Designing a nanobody against a DUF4326 domain-containing protein

A glutamate sits beside a phenylalanine where this DUF4326 domain-containing protein runs into a tail rich in glycine and proline. That loop and a neighbouring helical surface form the site for a nanobody. All structures and binding outcomes here are computed, and none is measured in an experiment.

Target: MTTTVVNRRSGAHYDLMVDRTSFWGNPFHVGVDGTRREVIAKYRAMVLSRPDMLARLPELRGKVLGCWCKPRPCHADVLAELADSGEFGGSLPGPDPR

Starting nanobody: EVQLLESGGGEVQPGGSLRLSCAASGFTLGRAVMSWYRQAPGKQREWVSVILRSGSTAYAESVKGRFTISRDNAKNTLYLQMSSLRAEDTAVYYCAKVNVYTPSAETYWGQGTLVTVKP

A model of the two together, with the target as the first chain:
Amino acid sequence: MTTTVVNRRSGAHYDLMVDRTSFWGNPFHVGVDGTRREVIAKYRAMVLSRPDMLARLPELRGKVLGCWCKPRPCHADVLAELADSGEFGGSLPGPDPR
Amino acid sequence: EVQLLESGGGEVQPGGSLRLSCAASGFTLGRAVMSWYRQAPGKQREWVSVILRSGSTAYAESVKGRFTISRDNAKNTLYLQMSSLRAEDTAVYYCAKVNVYTPSAETYWGQGTLVTVKP
């Protein structure tokens, strides 16, 4: 399955928004918190630091994520990458994963 | 029952090194997403590093290049190698098992081990 990102303004179908009004919103601002590249890196570190976000990444797998930023890179690209990584969710391994 | 026991903390000079260990029981550490956090007196607990099931790692910017997370799956043990230690690294360090299989499951924490970097 492939998780993808579209800009809502394009008119393309999307399954859910991952903008600032959502659970997945990016609290970091380009300019204030760094360059675009630096802001995206801060977002990635934040997601990886929060077990509650990591546990919900499987909800995004295979979905079309809506944002306001494409074709520019943004935090939604991080979400798509992590959701597709195979690291989160899936079948429980043997009797000890909990 | 999941248990996590940190050790290896102590006092160290600035620029020094320590290796923290986190012995795990009740689960297979190599199948878990494992993290280190730290909490300095009077501050919020902050994330330090993570190792993913694949072995991929990530670090907080403040420790990148100085700290290395690793694991020994045969010993069911997580490590944090700390070098070039600074006064701001003084904190209680916690290992954590992050549950990534279901959204409702808990993160499990160790008791912590104190690292003090002398001024």
């Amino acid at each position: 399955m492939t998780t993808t990102v579209v800009n809502r303004r394009s008119g393309a179908h999307y399954d859910l928004m991952v903008d600032r009004t959502s659970f997945w919103g990016n609290p970091f601002h380009v300019g204030v918190d760094g360059t675009r590249r630096e802001v995206i890196a801060k977002y990635r570190a934040m997601v990886l630091s929060r077990p509650d976000m990591l546990a919900r990444l499987p909800e995004l797998r295979g979905k079309v994520l809506g944002c306001w930023c494409k074709p520019r890179p943004c935090h939604a690209d991080v979400l798509a990458e992590l959701a597709d990584s195979g690291e989160f969710g899936g079948s429980l391994p043997g009797p000890d994963p909990r | 029952e999941v248990q996590l026991l940190e050790s290896g903390g102590g006092e160290v000079q600035p620029g020094g090194s320590l290796r923290l260990s986190c012995a795990a029981s009740g689960f297979t550490l190599g199948r878990a997403v494992m993290s280190w956090y730290r909490q300095a007196p009077g501050k919020q607990r902050e994330w330090v590093s993570v190792i993913l099931r694949s072995g991929s790692t990530a670090y907080a910017e403040s420790v990148k290049g100085r700290f290395t997370i690793s694991r020994d799956n045969a010993k069911n043990t997580l490590y944090l190698q700390m070098s070039s230690l600074r006064a701001e690294d003084t904190a209680v360090y916690y290992c954590a098992k992050v549950n990534v299989y279901t959204p409702s499951a808990e993160t499990y924490w160790g008791q912590g081990t104190l690292v003090t970097v002398k001024p």

Numbering is sequential along each chain, not by an antibody scheme. Initially, the binder's CDR2 loop surrounds that glutamate, target E87, while its framework meets target A45, L48 and S49. CDR1 reaches the tail, and CDR3 spans both tail and helix. Each round alters the reference, the best nanobody so far.

Round 1. V98->Y + T107->K replaces a CDR3 valine resting on target P51 and a threonine grazing it. Computed binding goes down, and no reliable pose emerges. Tyrosine may be too large for the valine's place, though either change could be responsible.

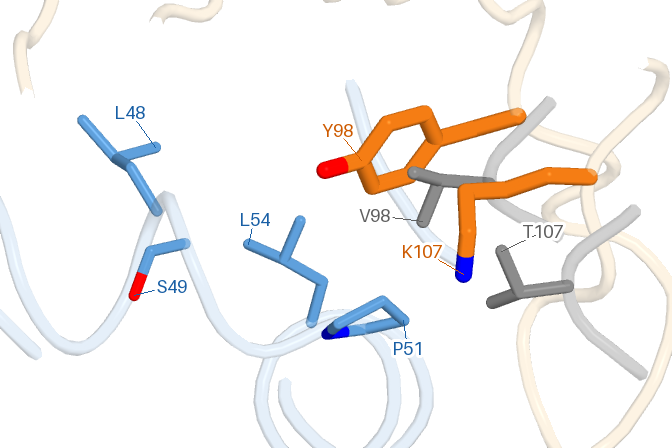
V98->Y + T107->K near target S49, P51 and L54, with old side chains gray, new ones orange and target residues blue. Each close-up shows one of several predicted models, with close polar atoms joined by dashes; the text counts only contacts that most of the models share.

Round 2. R53->Y removes a CDR2 arginine that lies against target E87 and hydrogen-bonds to the backbone of target G86 and E87. The variant is a poorer predicted binder, with an uncertain pose. A rigid ring probably cannot reproduce the bonds of arginine's flexible side chain.

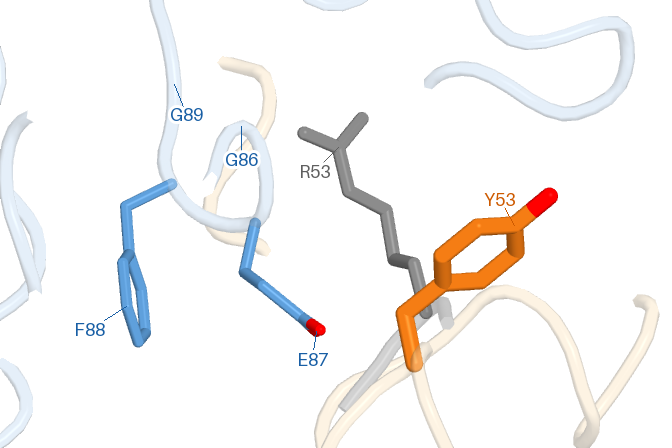
R53->Y beside target G86, E87 and F88.

Round 3. R31->K swaps positive residues in CDR1, where arginine brushes target P93, G94 and D96. Computed binding is essentially unchanged, so the reference stays. Lysine grazes target R98, while binder T28 and R53 lose hydrogen bonds to target D96 and G86 respectively, suggesting those bonds matter little here.

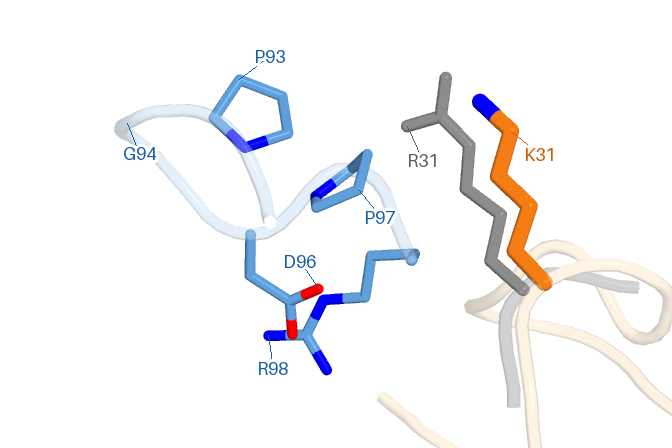
R31->K near target P93, D96 and R98.

Round 4. V98->R + Y101->F alters the valine on target P51 and a CDR3 tyrosine lying against target L92 and P97. This is expected to reduce affinity sharply, and the binder cannot be placed confidently. A long, charged side chain facing proline is a plausible cause, but the lost hydroxyl may also count.

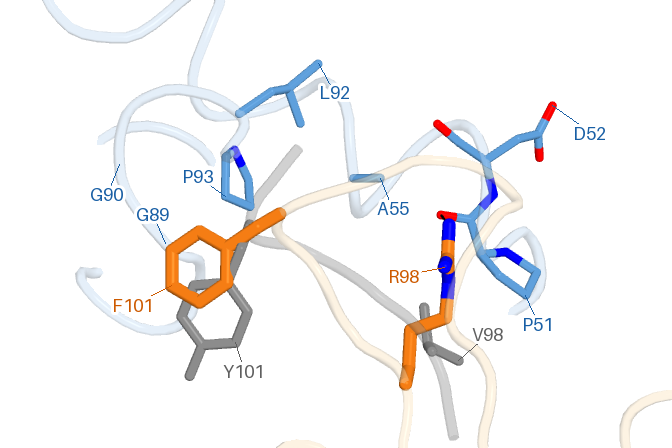
V98->R + Y101->F with target P51, A55 and L92.

Round 5. F27->M + Y101->N replaces that same tyrosine and a CDR1 phenylalanine skimming target D96. Computed binding goes up, and both changes enter the reference. M27 has no stable target contact, and N101 only brushes target G89 and G90. The pose shifts, bringing binder L52 onto target F88 and V98 onto target L54, at the cost of hydrogen bonds from binder T28 and R53. The benefit may come from this new hydrophobic packing.

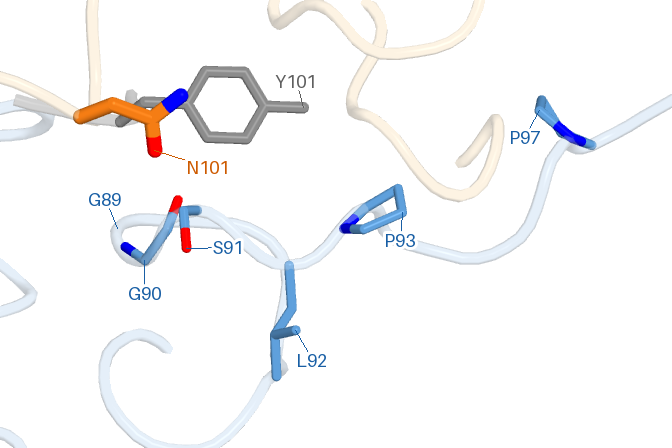
Y101->N near target G89, G90, L92 and P97.

Round 6. V33->I + T102->Y enlarges a CDR1 valine touching target F88 and a CDR3 threonine with no steady partner. The result is a better predicted binder and becomes the reference. I33 stays on target F88, while Y102 lies across target R56, P58 and E59. Binder V100 trades target F88 for A55, binder A105 gains target P51, and binder V98 leaves target L54. The broad tyrosine ring probably helps by covering more surface, although its share is not isolated.

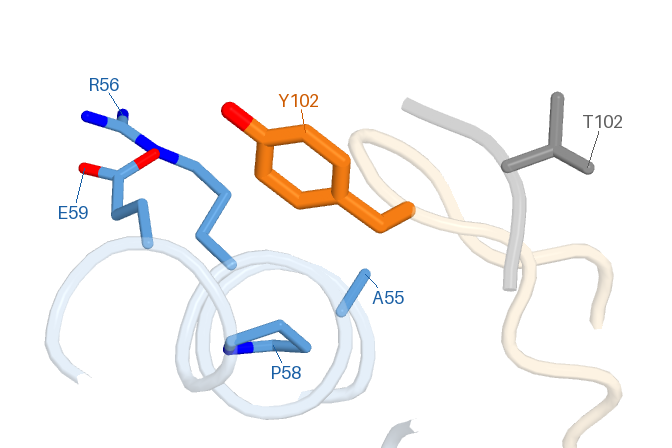
T102->Y with target R56, P58 and E59.

Round 7. S54->R + Y102->L replaces the new tyrosine on target R56, P58 and E59, plus a CDR2 serine that hydrogen-bonds to target E87 through both backbone and side chain. Computed binding drops steeply. R54 leans on the glutamate but keeps only the backbone bond, and L102 scarcely reaches target A55. Opposite charge apparently does not make up for the combined losses.

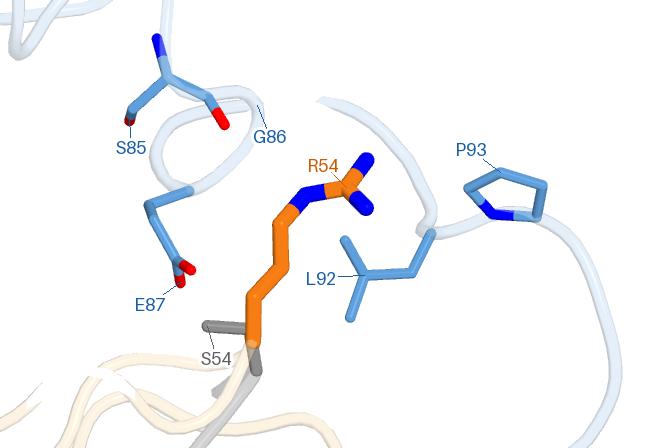
S54->R beside target G86, E87 and L92.

Round 8. S56->N + V100->Y changes a CDR2 serine at the edge of target E87 and a CDR3 valine seated on target L54 and A55. The pair makes a much poorer predicted binder. N56 has no steady contact, while Y100 adds target P51 and F88. However, binder W47 leaves target L48 and binder R53 loses its bond to target G86, so the larger ring may be levering other contacts apart.

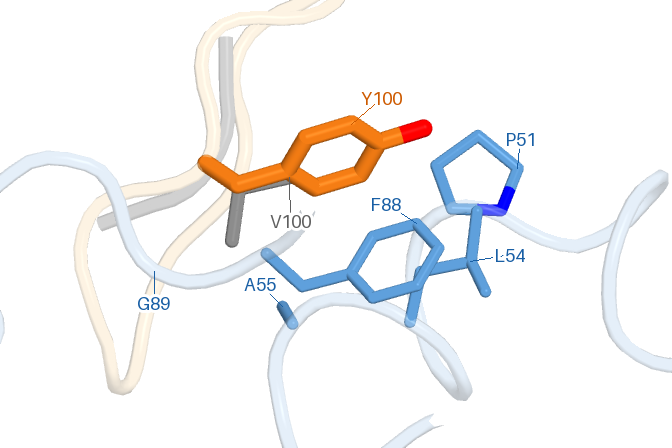
V100->Y among target P51, L54, A55 and F88.

Round 9. L52->F + S54->D alters the CDR2 leucine against target E87 and F88, and the serine bonded to that glutamate. Predicted affinity falls a long way, with no dependable pose. Aspartate probably repels the glutamate, and phenylalanine may crowd the loop.

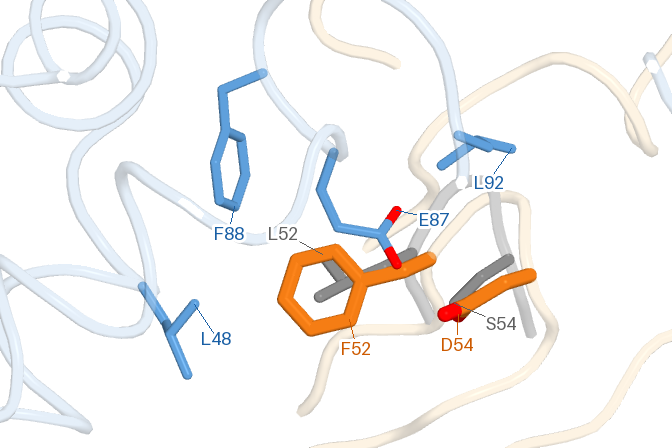
L52->F + S54->D laid onto the earlier pose, near target L48, E87 and F88.

Round 10. R53->H + V100->M replaces the arginine, now touching target G86, E87 and L92, and the valine on target L54 and A55. Computed binding declines. H53 retains only target E87, while M100 keeps the valine's partners and adds target F88. Histidine's shorter reach may cost more than the added packing supplies.

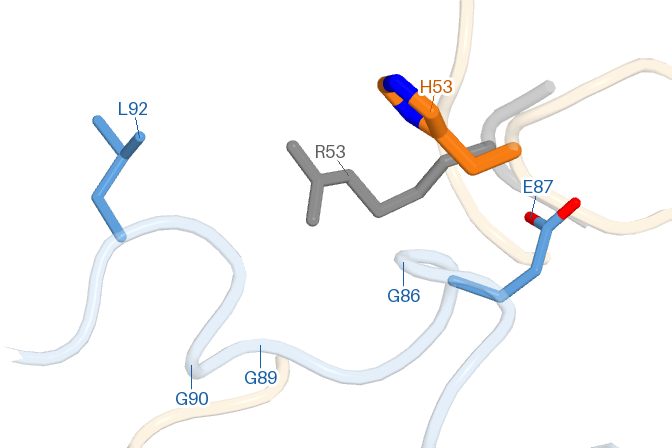
R53->H beside target G86, E87 and L92.

Round 11. V98->S + Y102->L shrinks the valine on target P51 and the tyrosine across target R56, P58 and E59. This is expected to reduce affinity greatly. The binder adopts a different pose, with S98 hydrogen-bonded to the backbone of target S49 and L102 lacking a stable partner. Losing both packing contacts likely unseats CDR3.

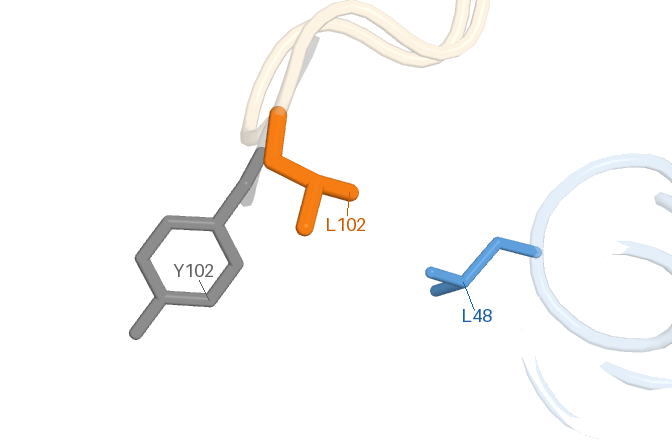
Y102->L with target L48, the old binder laid onto the new pose.

Round 12. P103->M replaces a CDR3 proline in light contact with target A55 and R56. Computed binding goes down sharply. M103 only grazes target A55 and E59, and binder Y102 slips off target R56. Proline restricts the backbone, so it probably holds the neighbouring tyrosine in position.

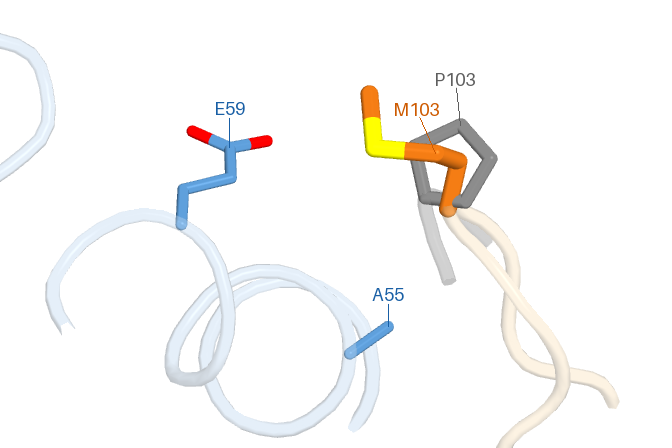
P103->M near target A55 and E59.

Round 13. R53->G + S54->H changes both residues hydrogen-bonded to target E87, with the arginine also reaching target G86 and L92. The variant is a far poorer predicted binder. Neither new residue holds a contact, the pose shifts, and binder Y37, W47 and L52 lose target S49, L48 and E87 respectively. This CDR2 pair seems to position the wider interface.

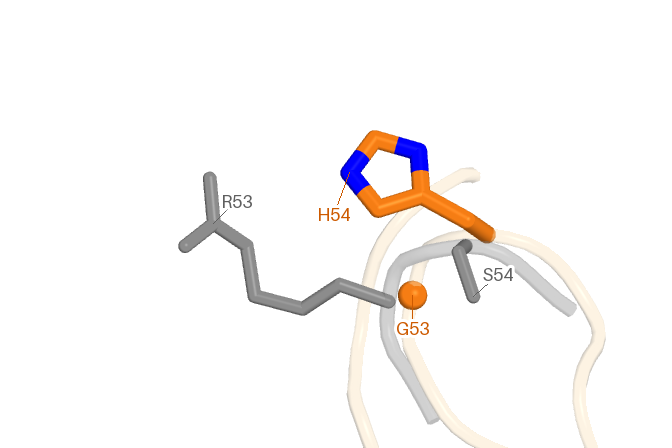
R53->G + S54->H, the old binder laid onto the new pose, with no target residue close enough to draw.

Round 14. A58->D puts an acid in place of a CDR2 alanine that just reaches target L48. It is expected to enhance affinity and joins the reference. D58 forms a salt bridge with target R44 and rests against target L48. As this is the only change, the new charge pair is the likely explanation.

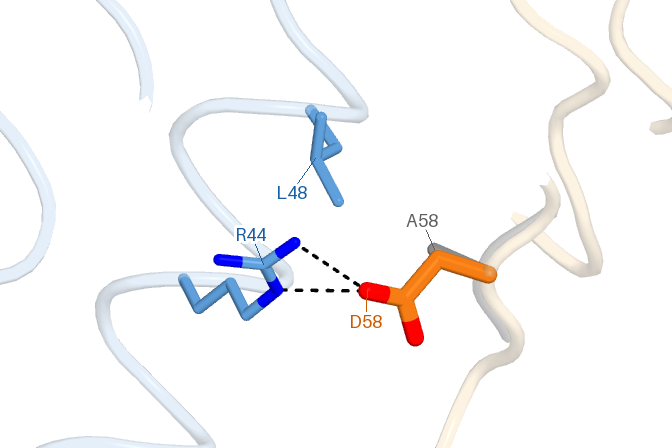
A58->D with target R44 and L48.

Round 15. R31->M + S54->E replaces the serine bonded to target E87 and the CDR1 arginine, which now lies along target L92, D96 and P97 and forms a salt bridge with that aspartate. Computed binding falls heavily, leaving no trustworthy pose. Removing a charge pair and setting acid against acid could each contribute.

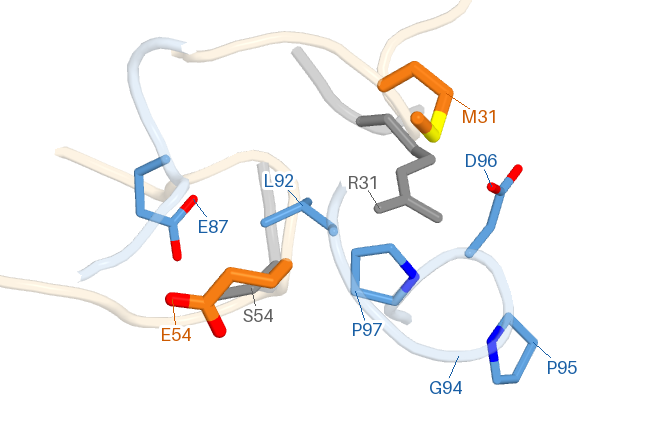
R31->M + S54->E laid onto the earlier pose, near target E87, L92 and D96.

Round 16. V100->F + A105->M enlarges the valine on target L54 and A55 and the CDR3 alanine on target P51. The outcome is a much poorer predicted binder. Without a reliable pose, contacts cannot explain why, though crowding against the helix is plausible.

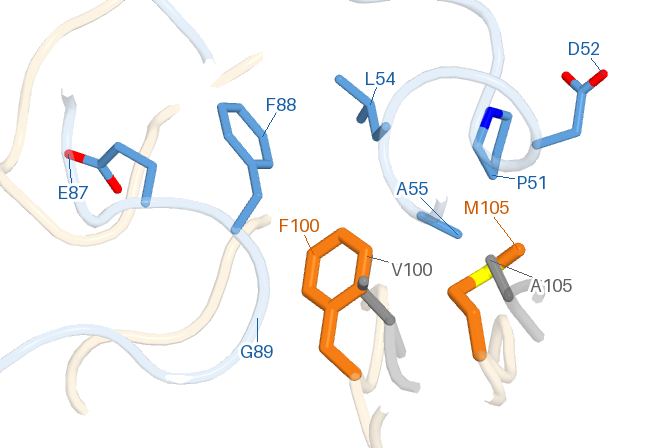
V100->F + A105->M near target P51, L54, A55 and F88.

The best design is the reference from round 14, carrying F27->M + V33->I + A58->D + Y101->N + T102->Y. It is a far better predicted binder than the start, with a confidently modelled interface.

Final nanobody: EVQLLESGGGEVQPGGSLRLSCAASGMTLGRAIMSWYRQAPGKQREWVSVILRSGSTDYAESVKGRFTISRDNAKNTLYLQMSSLRAEDTAVYYCAKVNVNYPSAETYWGQGTLVTVKP

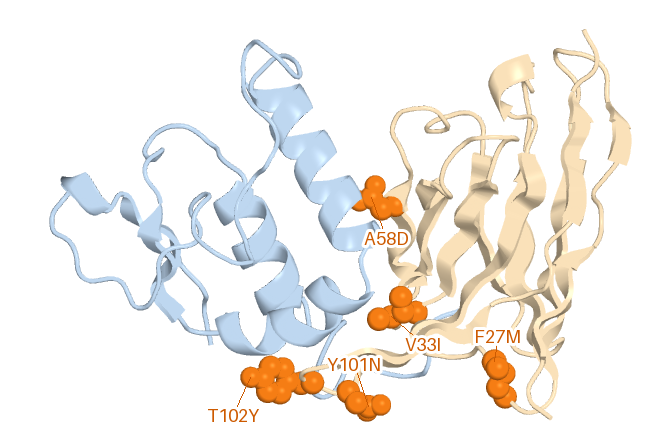
The final complex, with the target pale blue, the binder pale orange and side chains that differ from the start as orange spheres.

At the target's loop, the predictions favor binder R53 for backbone hydrogen bonds, the small hydroxyl of S54 for target E87, and aliphatic I33 and L52 against target F88. They also favor complementary charges, with binder D58 facing target R44 and, less certainly, binder R31 facing target D96.

On the helical surface, the favored design keeps framework W47 and Y37 against target L48 and S49. Its CDR3 offers compact hydrophobic V98, V100 and A105, and an aromatic Y102 followed by a rigid P103. The predictions argue against replacing that proline or binder R53, putting acid or bulk at binder position 54, and enlarging the compact CDR3 residues. Most of these lessons come from paired changes, so the evidence is most direct for binder R53, D58 and P103.